# Editing a minibinder against a dynein light chain

A tyrosine stood at the heart of the site on this dynein light chain from Benincaseae, a tribe of the gourd family. It belonged to a target strand that a 66-residue minibinder approached from both sides, and each of the flanking binder strands reached its ring.

Target sequence, possibly one domain of the protein: MNLESRRTTNHPPPSIVKTESTDDRKPSSPSPLSKKIVIKSADMFTDMQKEAIDAAIAAFEKHSVEKDIAEQIKKEFDKNHGPTWHCIVGRNFGSYVTHETNHFVYFYLDQKAILLFKSG

Starting binder: RRIYRAVIYIFPDGDDDDFRDYLEYVREVLLDALRNLRRRRRRRRSVYIPSDGPPPFVFRFEFEDQ

The two are predicted to dock like this:
Amino acid sequence: MNLESRRTTNHPPPSIVKTESTDDRKPSSPSPLSKKIVIKSADMFTDMQKEAIDAAIAAFEKHSVEKDIAEQIKKEFDKNHGPTWHCIVGRNFGSYVTHETNHFVYFYLDQKAILLFKSG
Amino acid sequence: RRIYRAVIYIFPDGDDDDFRDYLEYVREVLLDALRNLRRRRRRRRSVYIPSDGPPPFVFRFEFEDQ
């Protein structure tokens, strides 16, 4: 047993996202070649968080404009979970929002921040 | 009288026209989110998401409940 590894970890740099493949697999692009995912904040069941990540990956594959990416994610969630979802995609932003309980996630996909929440 | 608020702190990216389009999109998203709070009494939470470092712009959107 190695005691210093318990307390003296110098840098906890999260180079790997928490959404590892212990669930039913992340989206079709879990390789280091594709995307790095970091969930920064969530009030959402784990299955729905996975769905949000999958939707974001698909949207980034189809669009380059952040508005279009966000609209695709929002529309998919409105369809699958009912209205009204709101989505903002950007490189770096802070926000204060009010959301329905259990319907909020904020995560990074590479260097892009994705905010997705239900209001109303 | 109640005032609902949403705030965003944004770092500009791209040229001026692209950034303006982005800001208008964000504005519409946040205003719609606030408007939906008036229509329903569902259980809610407010959350603050800090930006990385000091943002160059702060935009505040307010919606006054009639």
């Amino acid at each position: 047993m190695n005691l210093e590894s318990r307390r003296t970890t110098n840098h906890p740099p999260p180079s790997i996202v928490k959404t590892e493949s212990t669930d039913d697999r992340k989206p079709s692009s879990p390789s280091p070649l594709s995307k790095k995912i970091v969930i920064k904040s969530a009030d959402m069941f784990t299955d729905m968080q996975k769905e949000a990540i999958d939707a974001a990956i698909a949207a980034f594959e189809k669009h380059s404009v952040e508005k279009d990416i966000a609209e695709q994610i929002k529309k998919e969630f409105d369809k699958n979970h009912g209205p009204t979802w709101h989505c903002i995609v950007g490189r770096n932003f802070g926000s204060y929002v009010t959301h329905e309980t259990n319907h909020f996630v904020y995560f990074y996909l590479d260097q892009k921040a994705i905010l997705l929440f239900k209001s109303g | 009288r109640r005032i609902y608020r949403a705030v965003i702190y944004i770092f500009p990216d791209g040229d001026d026209d692209d950034f303006r389009d982005y800001l208008e999109y964000v504005r519409e998203v946040l205003l719609d989110a606030l408007r939906n709070l008036r229509r329903r009494r569902r259980r809610r939470r407010s959350v603050y998401i800090p930006s990385d470092g000091p943002p160059p712009f702060v935009f505040r959107f307010e919606f006054e409940d009639q």

That tyrosine was the target's Tyr96, and the binder's two strands made backbone hydrogen bonds along the stretch around it. The binder's helix lay across the target's His86, Ile88 and Val89. All structures and outcomes here were computed, and experiments might show different effects on binding. Each design was made from, and compared with, the best one so far, called the baseline.

## Design 1: F11Y, P50S and S51R

Three binder loop residues changed together. Phe11 had rested against the target's Arg91 and Asn92, Pro50 had grazed its Phe93 and Gly94, and Ser51 had touched Phe93. The design ranked worse and was dropped. It could not be placed reliably on the target, so contacts offered no explanation and no single edit could be blamed.

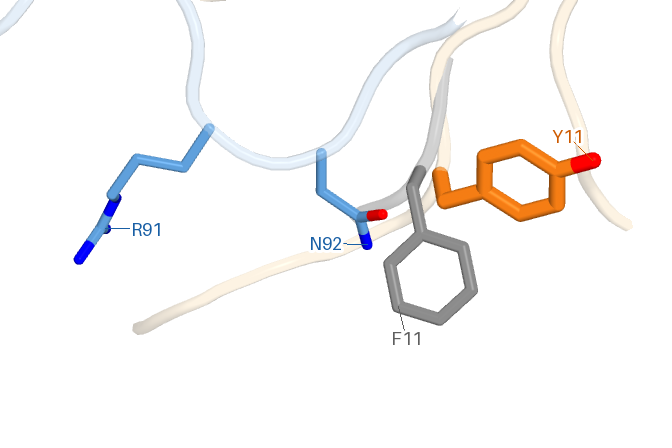
F11Y beside the target's Arg91 and Asn92, with the old side chain gray, the new one orange and target residues blue. Throughout, dashed lines are the polar contacts of just the one model drawn; the description keeps to bonds found in a majority of the models.

## Design 2: Y9E, N36V and R45K

In the binder, Tyr9 had paired its backbone with the target's Gly94, Asn36 had hydrogen-bonded to His86 and Ser119, and Arg45 had formed a salt bridge with the target's Asp43. Predicted binding was weaker, and the baseline stood. Glu9 kept the pairing and Lys45 the bridge, while Val36 touched the target's Thr84 and Ser119 without hydrogen bonds. The cost may have come from those lost bonds or from exchanging an aromatic ring for a charge.

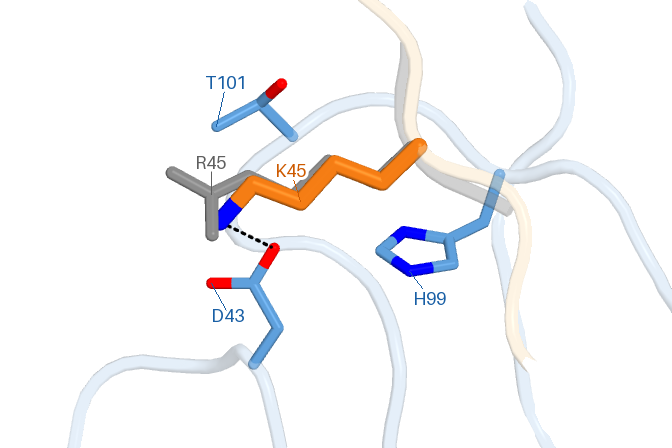
R45K near the target's Asp43, His99 and Thr101, with the old binder laid onto the new pose.

## Design 3: F11L, V29I and D52E

The binder's Phe11 had lain along the target's Arg91 and Asn92, its helical Val29 against His86 and Ile88, and its Asp52 had made a backbone hydrogen bond to Asn92. Although each edit preserved chemical character, the design ranked worse and was set aside. No dependable binding mode emerged to show which change of shape mattered.

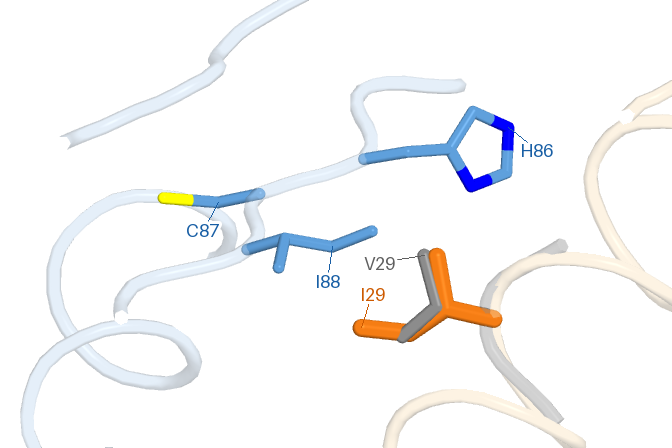
V29I with the target's His86, Cys87 and Ile88.

## Design 4: V29N

Only the binder's Val29 changed, at its contact with the target's His86 and Ile88. The modelled interface deteriorated, and valine stayed. The complex was too uncertain to inspect, but an amide pressed against isoleucine would plausibly shed water without finding replacement hydrogen bonds.

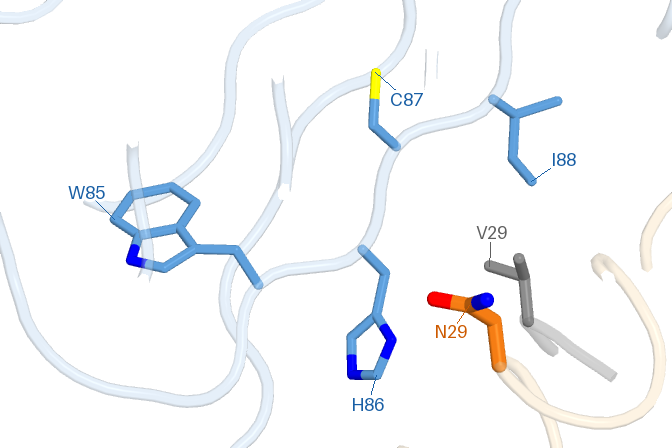
V29N beside the target's Trp85, His86, Cys87 and Ile88.

## Design 5: V7I

Val7, in the binder's first strand, had both paired with the backbone of the target's Tyr96 and leaned against that residue. With isoleucine the ranking was about the same, and the baseline remained. Both contacts persisted, as might be expected of two branched, nonpolar residues well suited to strands.

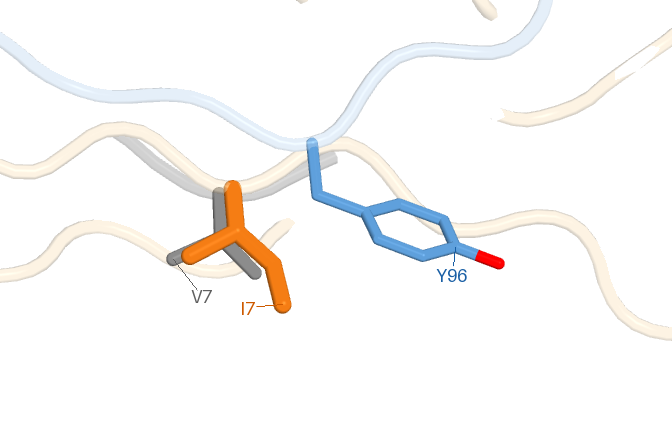
V7I next to the target's Tyr96.

## Design 6: V7N and R40K

The binder's Val7, partner of the target's Tyr96, became asparagine, while Arg40, a loop residue with no lasting hold on the target, became lysine. This pair ranked worse and was discarded, having yielded no trustworthy complex. V7N was the likelier cause, since asparagine lacks the nonpolar surface and strand preference that valine and isoleucine share.

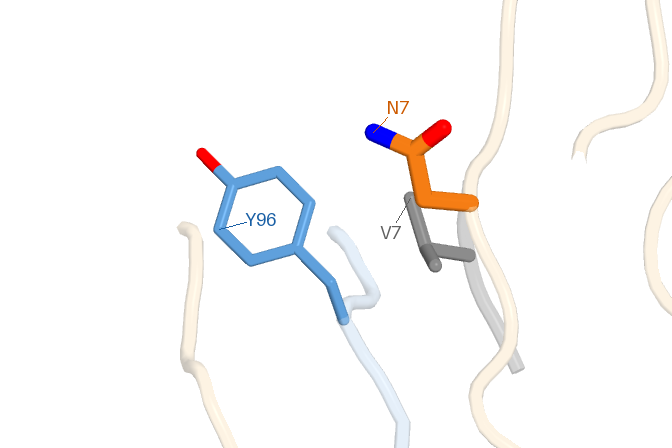
V7N next to the target's Tyr96.

## Design 7: Y22K

Tyr22, on the binder's helix, had covered the target's Val89 and hydrogen-bonded to its backbone. Lysine made predicted binding weaker and was not kept. It formed a salt bridge with the target's Glu66, but the Val89 contacts vanished, as did the backbone bond from the binder's Phe11 to the target's Asn92. A charge pair apparently could not replace a ring that supplied both packing and a hydroxyl.

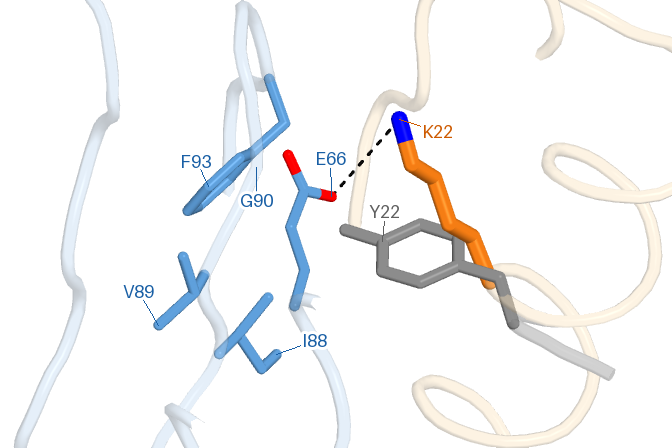
Y22K among the target's Glu66, Ile88, Val89, Gly90 and Phe93.

## Design 8: V29L and D32S

These edits lay a turn apart on the binder's helix. Val29 had met the target's His86 and Ile88, and Asp32 had met His86. The design ranked worse, with no credible placement, and was abandoned. Every design altering Val29 had now lost ground, suggesting a snug space for a small nonpolar group, although only asparagine had been tested alone.

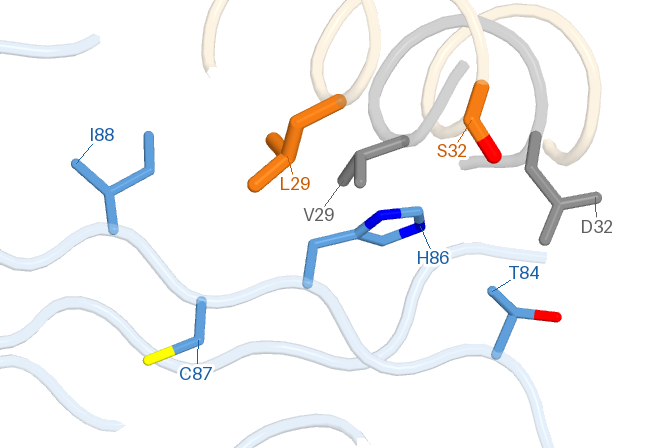
V29L and D32S facing the target's Thr84, His86, Cys87 and Ile88.

## Design 9: V47T

Val47, in the binder's second strand, had paired with the target's Val97 and nestled against His99 and Phe104. The modelled interface improved, and this design became the baseline. Thr47 retained the pairing and the Phe104 contact while adding a hydrogen bond to His99. Threonine has nearly the shape of valine, with a hydroxyl replacing one methyl, which probably suited a spot between a polar ring and a nonpolar one. Elsewhere, a few packing contacts disappeared, and the binder's Arg5 gained backbone bonds to the target's Thr98.

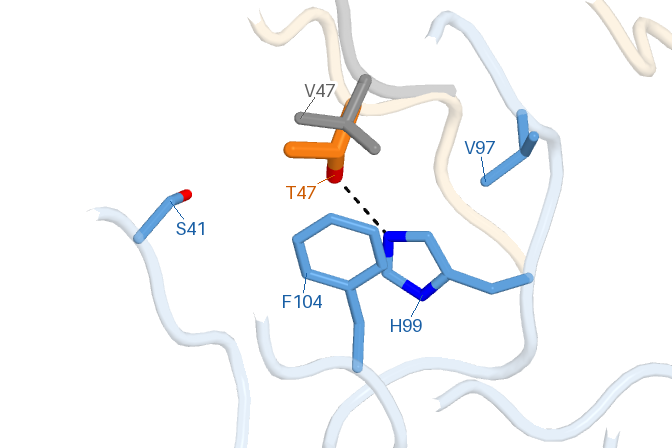
V47T with the target's Ser41, Val97, His99 and Phe104.

## Design 10: A6L and P12E

Ala6, in the binder's first strand, had scarcely reached the target's Tyr96 and Val97, and the loop residue Pro12 had made no consistent contact. Together the edits gave stronger predicted binding, and both entered the baseline. Leu6 extended to the target's Val97 and Phe117. Glu12 lay against Arg91 but also near the like charge of the target's Glu66. Filling nonpolar space with leucine was an attractive explanation, though neither edit was tested separately.

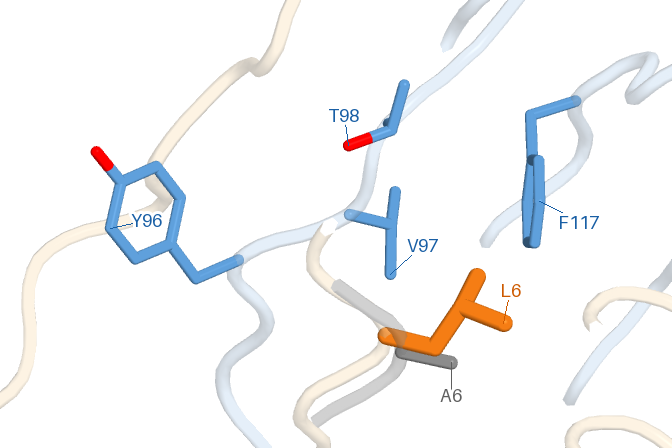
A6L with the target's Tyr96, Val97, Thr98 and Phe117.

## Design 11: S46Q

Ser46, in the binder's second strand, had touched the target's Tyr96 and hydrogen-bonded to Thr98. Glutamine left predicted binding essentially unchanged and was not adopted. It rested against Thr98 without the hydrogen bond, suggesting that the bond was dispensable or that the new packing made up for it.

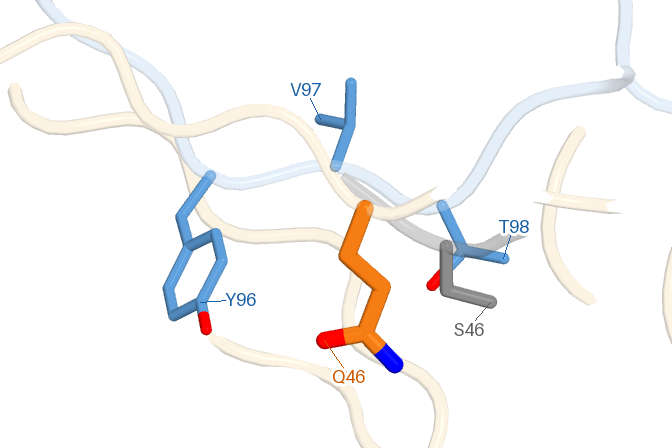
S46Q beside the target's Tyr96, Val97 and Thr98.

## Design 12: I49V

The binder's Ile49 had paired with the target's Ser95 and made side-chain contact there and at Phe104 and Tyr106. Shortening it hardly moved the ranking, so isoleucine stayed. Val49 lost the packing against Ser95 but kept the backbone bond and both aromatic neighbours, which were presumably the useful contacts.

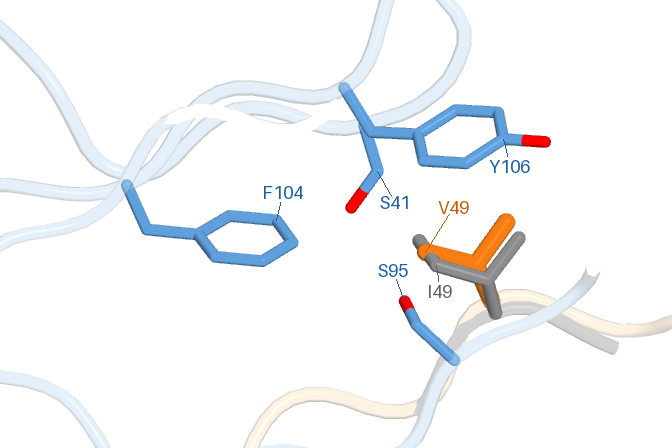
I49V with the target's Ser41, Ser95, Phe104 and Tyr106.

## Design 13: R45K and S46Q

The binder's Arg45 had bridged to the target's Asp43 and paired with His99, while Ser46 had contacted Tyr96 and Thr98. The modelled interface held level, and the baseline was retained. Lys45 preserved the bridge and pairing, and Gln46 again leaned on Thr98. Either positive side chain seemed adequate opposite the aspartate, making R45K an unlikely culprit in design 2.

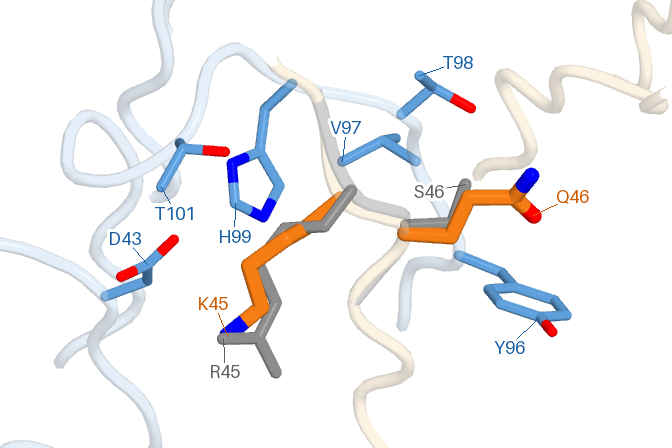
R45K and S46Q with the target's Asp43, Tyr96, Thr98 and His99.

## Design 14: Y4H and A33T

Tyr4, in the binder's first strand, had lain against the target's Thr98, and the helical Ala33 against His86 and Phe117. Predicted binding was far weaker, and neither edit survived. His4 made only marginal contact with Thr98. Thr33 kept its neighbours, but the binder's Arg5 lost its backbone bonds to Thr98, and its Leu6 lost Phe117. The smaller ring may have loosened the strand, or threonine may have crowded Leu6 aside.

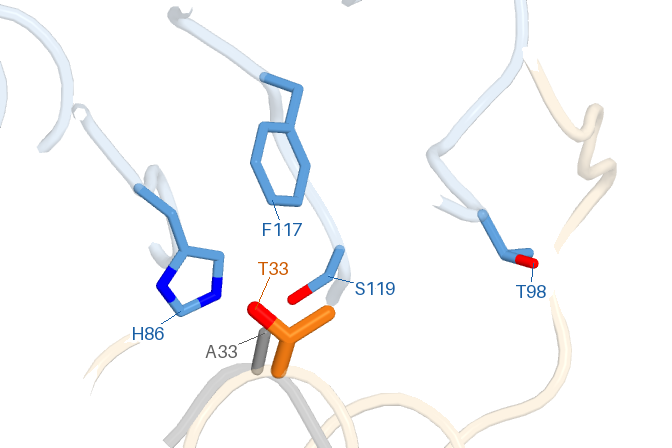
A33T with the target's His86, Thr98, Phe117 and Ser119.

## Design 15: I8R and T47V

Ile8, in the binder's first strand, had sat among the target's Ile88, Phe93 and Ser95, while Thr47 had hydrogen-bonded to His99. The design ranked far worse and was rejected, with no reliable complex to examine. Restoring Val47 reversed an earlier gain, but valine had been compatible with a defined interface. Forcing a charged arginine into a largely nonpolar patch was therefore probably the greater harm.

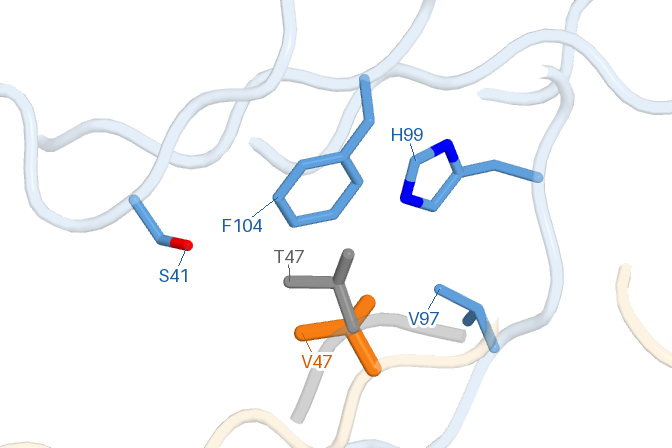
T47V with the target's Ser41, Val97, His99 and Phe104.

## Design 16: F11Y and R43S

In the binder's loops, Phe11 had paired with the target's Asn92 and touched Phe93, and Arg43 had held Thr101 through its backbone. Predicted binding stayed much the same, as did the baseline. Tyr11 reproduced the old contacts, which cast suspicion on the other edits of design 1. Ser43 kept the backbone bonds and added a side-chain bond to Thr101, so arginine's charge seemed unnecessary there.

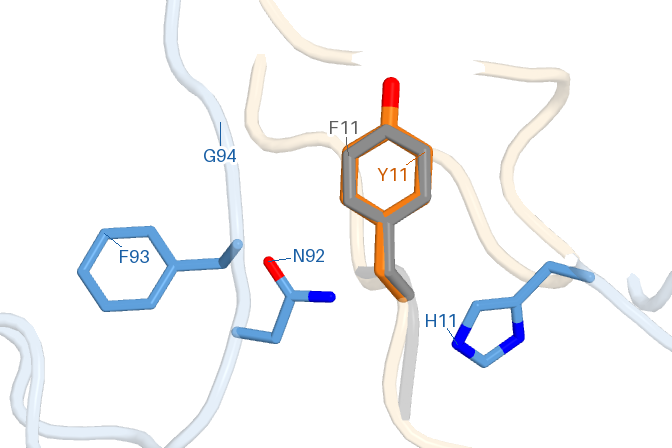
F11Y near the target's Asn92, Phe93 and Gly94, with the old binder laid onto the new pose.

## Design 17: V7I, Y25W and S51K

The binder's Val7 had adjoined the target's Tyr96, and Ser51 no longer had a regular partner. On the binder's helix, Tyr25 had rested against the target's Lys67 and Ala70 and hydrogen-bonded to the Cys87 backbone. This combination ranked far better and became the baseline.

Trp25 kept Lys67 and Ala70, reached Ile88, and exchanged the Cys87 bond for one to Glu71. Its broad ring and NH donor appeared well matched to that mixed surface. Lys51 hydrogen-bonded to the target's Asn92 and Tyr108 and lay along Phe93. Ile7 repeated the valine's contacts and had been neutral alone, so the gain probably came from Trp25, Lys51 or both.

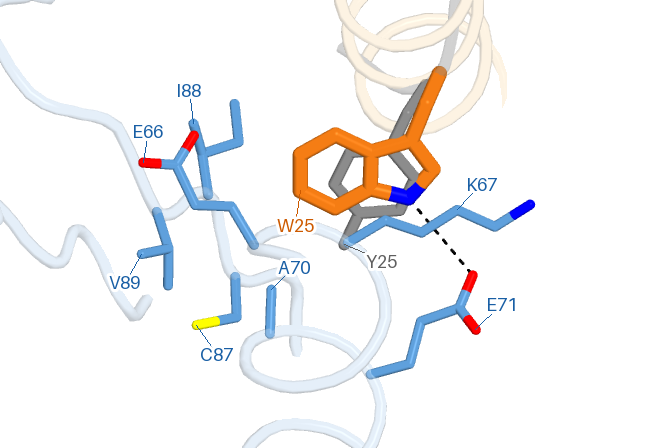
Y25W with the target's Lys67, Ala70, Glu71, Cys87 and Ile88.

## Design 18: N36V

Asn36, on the binder's helix, by now touched only the target's Thr84. Valine made no appreciable difference to the ranking and was not carried forward. It contacted the target's Thr84, Ser119 and Gly120, so added contact alone did not ensure a gain. The result pointed toward Y9E as the liability in design 2, with the caveat that Asn36 had still been making hydrogen bonds then.

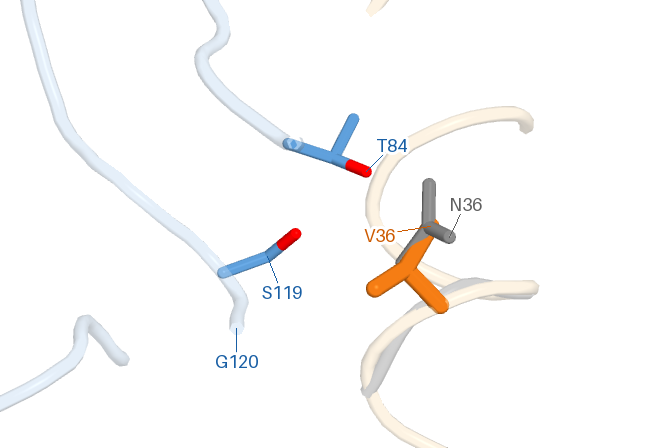
N36V near the target's Thr84, Ser119 and Gly120, with the old binder laid onto the new pose.

## What the target favored

Design 17 was the best overall. It carried A6L, V7I, P12E, Y25W, V47T and S51K, ranked far better than the start, and had a confidently predicted interface.

Final binder: RRIYRLIIYIFEDGDDDDFRDYLEWVREVLLDALRNLRRRRRRRRSTYIPKDGPPPFVFRFEFEDQ

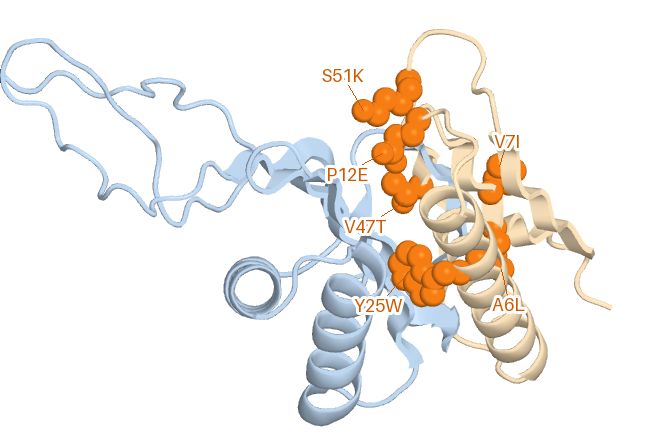
The final complex, with the target pale blue, the binder pale orange and side chains that differ from the start as orange spheres.

The predictions favored backbone pairing on both sides of the target strand containing Tyr96, through binder positions 5, 7 and 9 on one side and 45, 47 and 49 on the other. Along these strands they favored leucine at 6, valine or isoleucine at 7 and 49, isoleucine at 8, and a positive charge at 45. The clearest single preference was threonine at 47, between the target's His99 and Phe104.

On the binder's helix, they favored tyrosine at 22 over the target's Val89 and valine at 29 against Ile88. Tryptophan at 25 and lysine in the loop at 51 were favored jointly. Positions 36, 43 and 46 appeared more forgiving, and 11 accepted phenylalanine or tyrosine.

The predictions argued against asparagine at 29 and lysine at 22. On the less certain evidence of combined edits, they also discouraged polar or charged side chains at binder positions 7 and 8, glutamate at 9, extra bulk at 29 or 33, and histidine in place of Tyr4.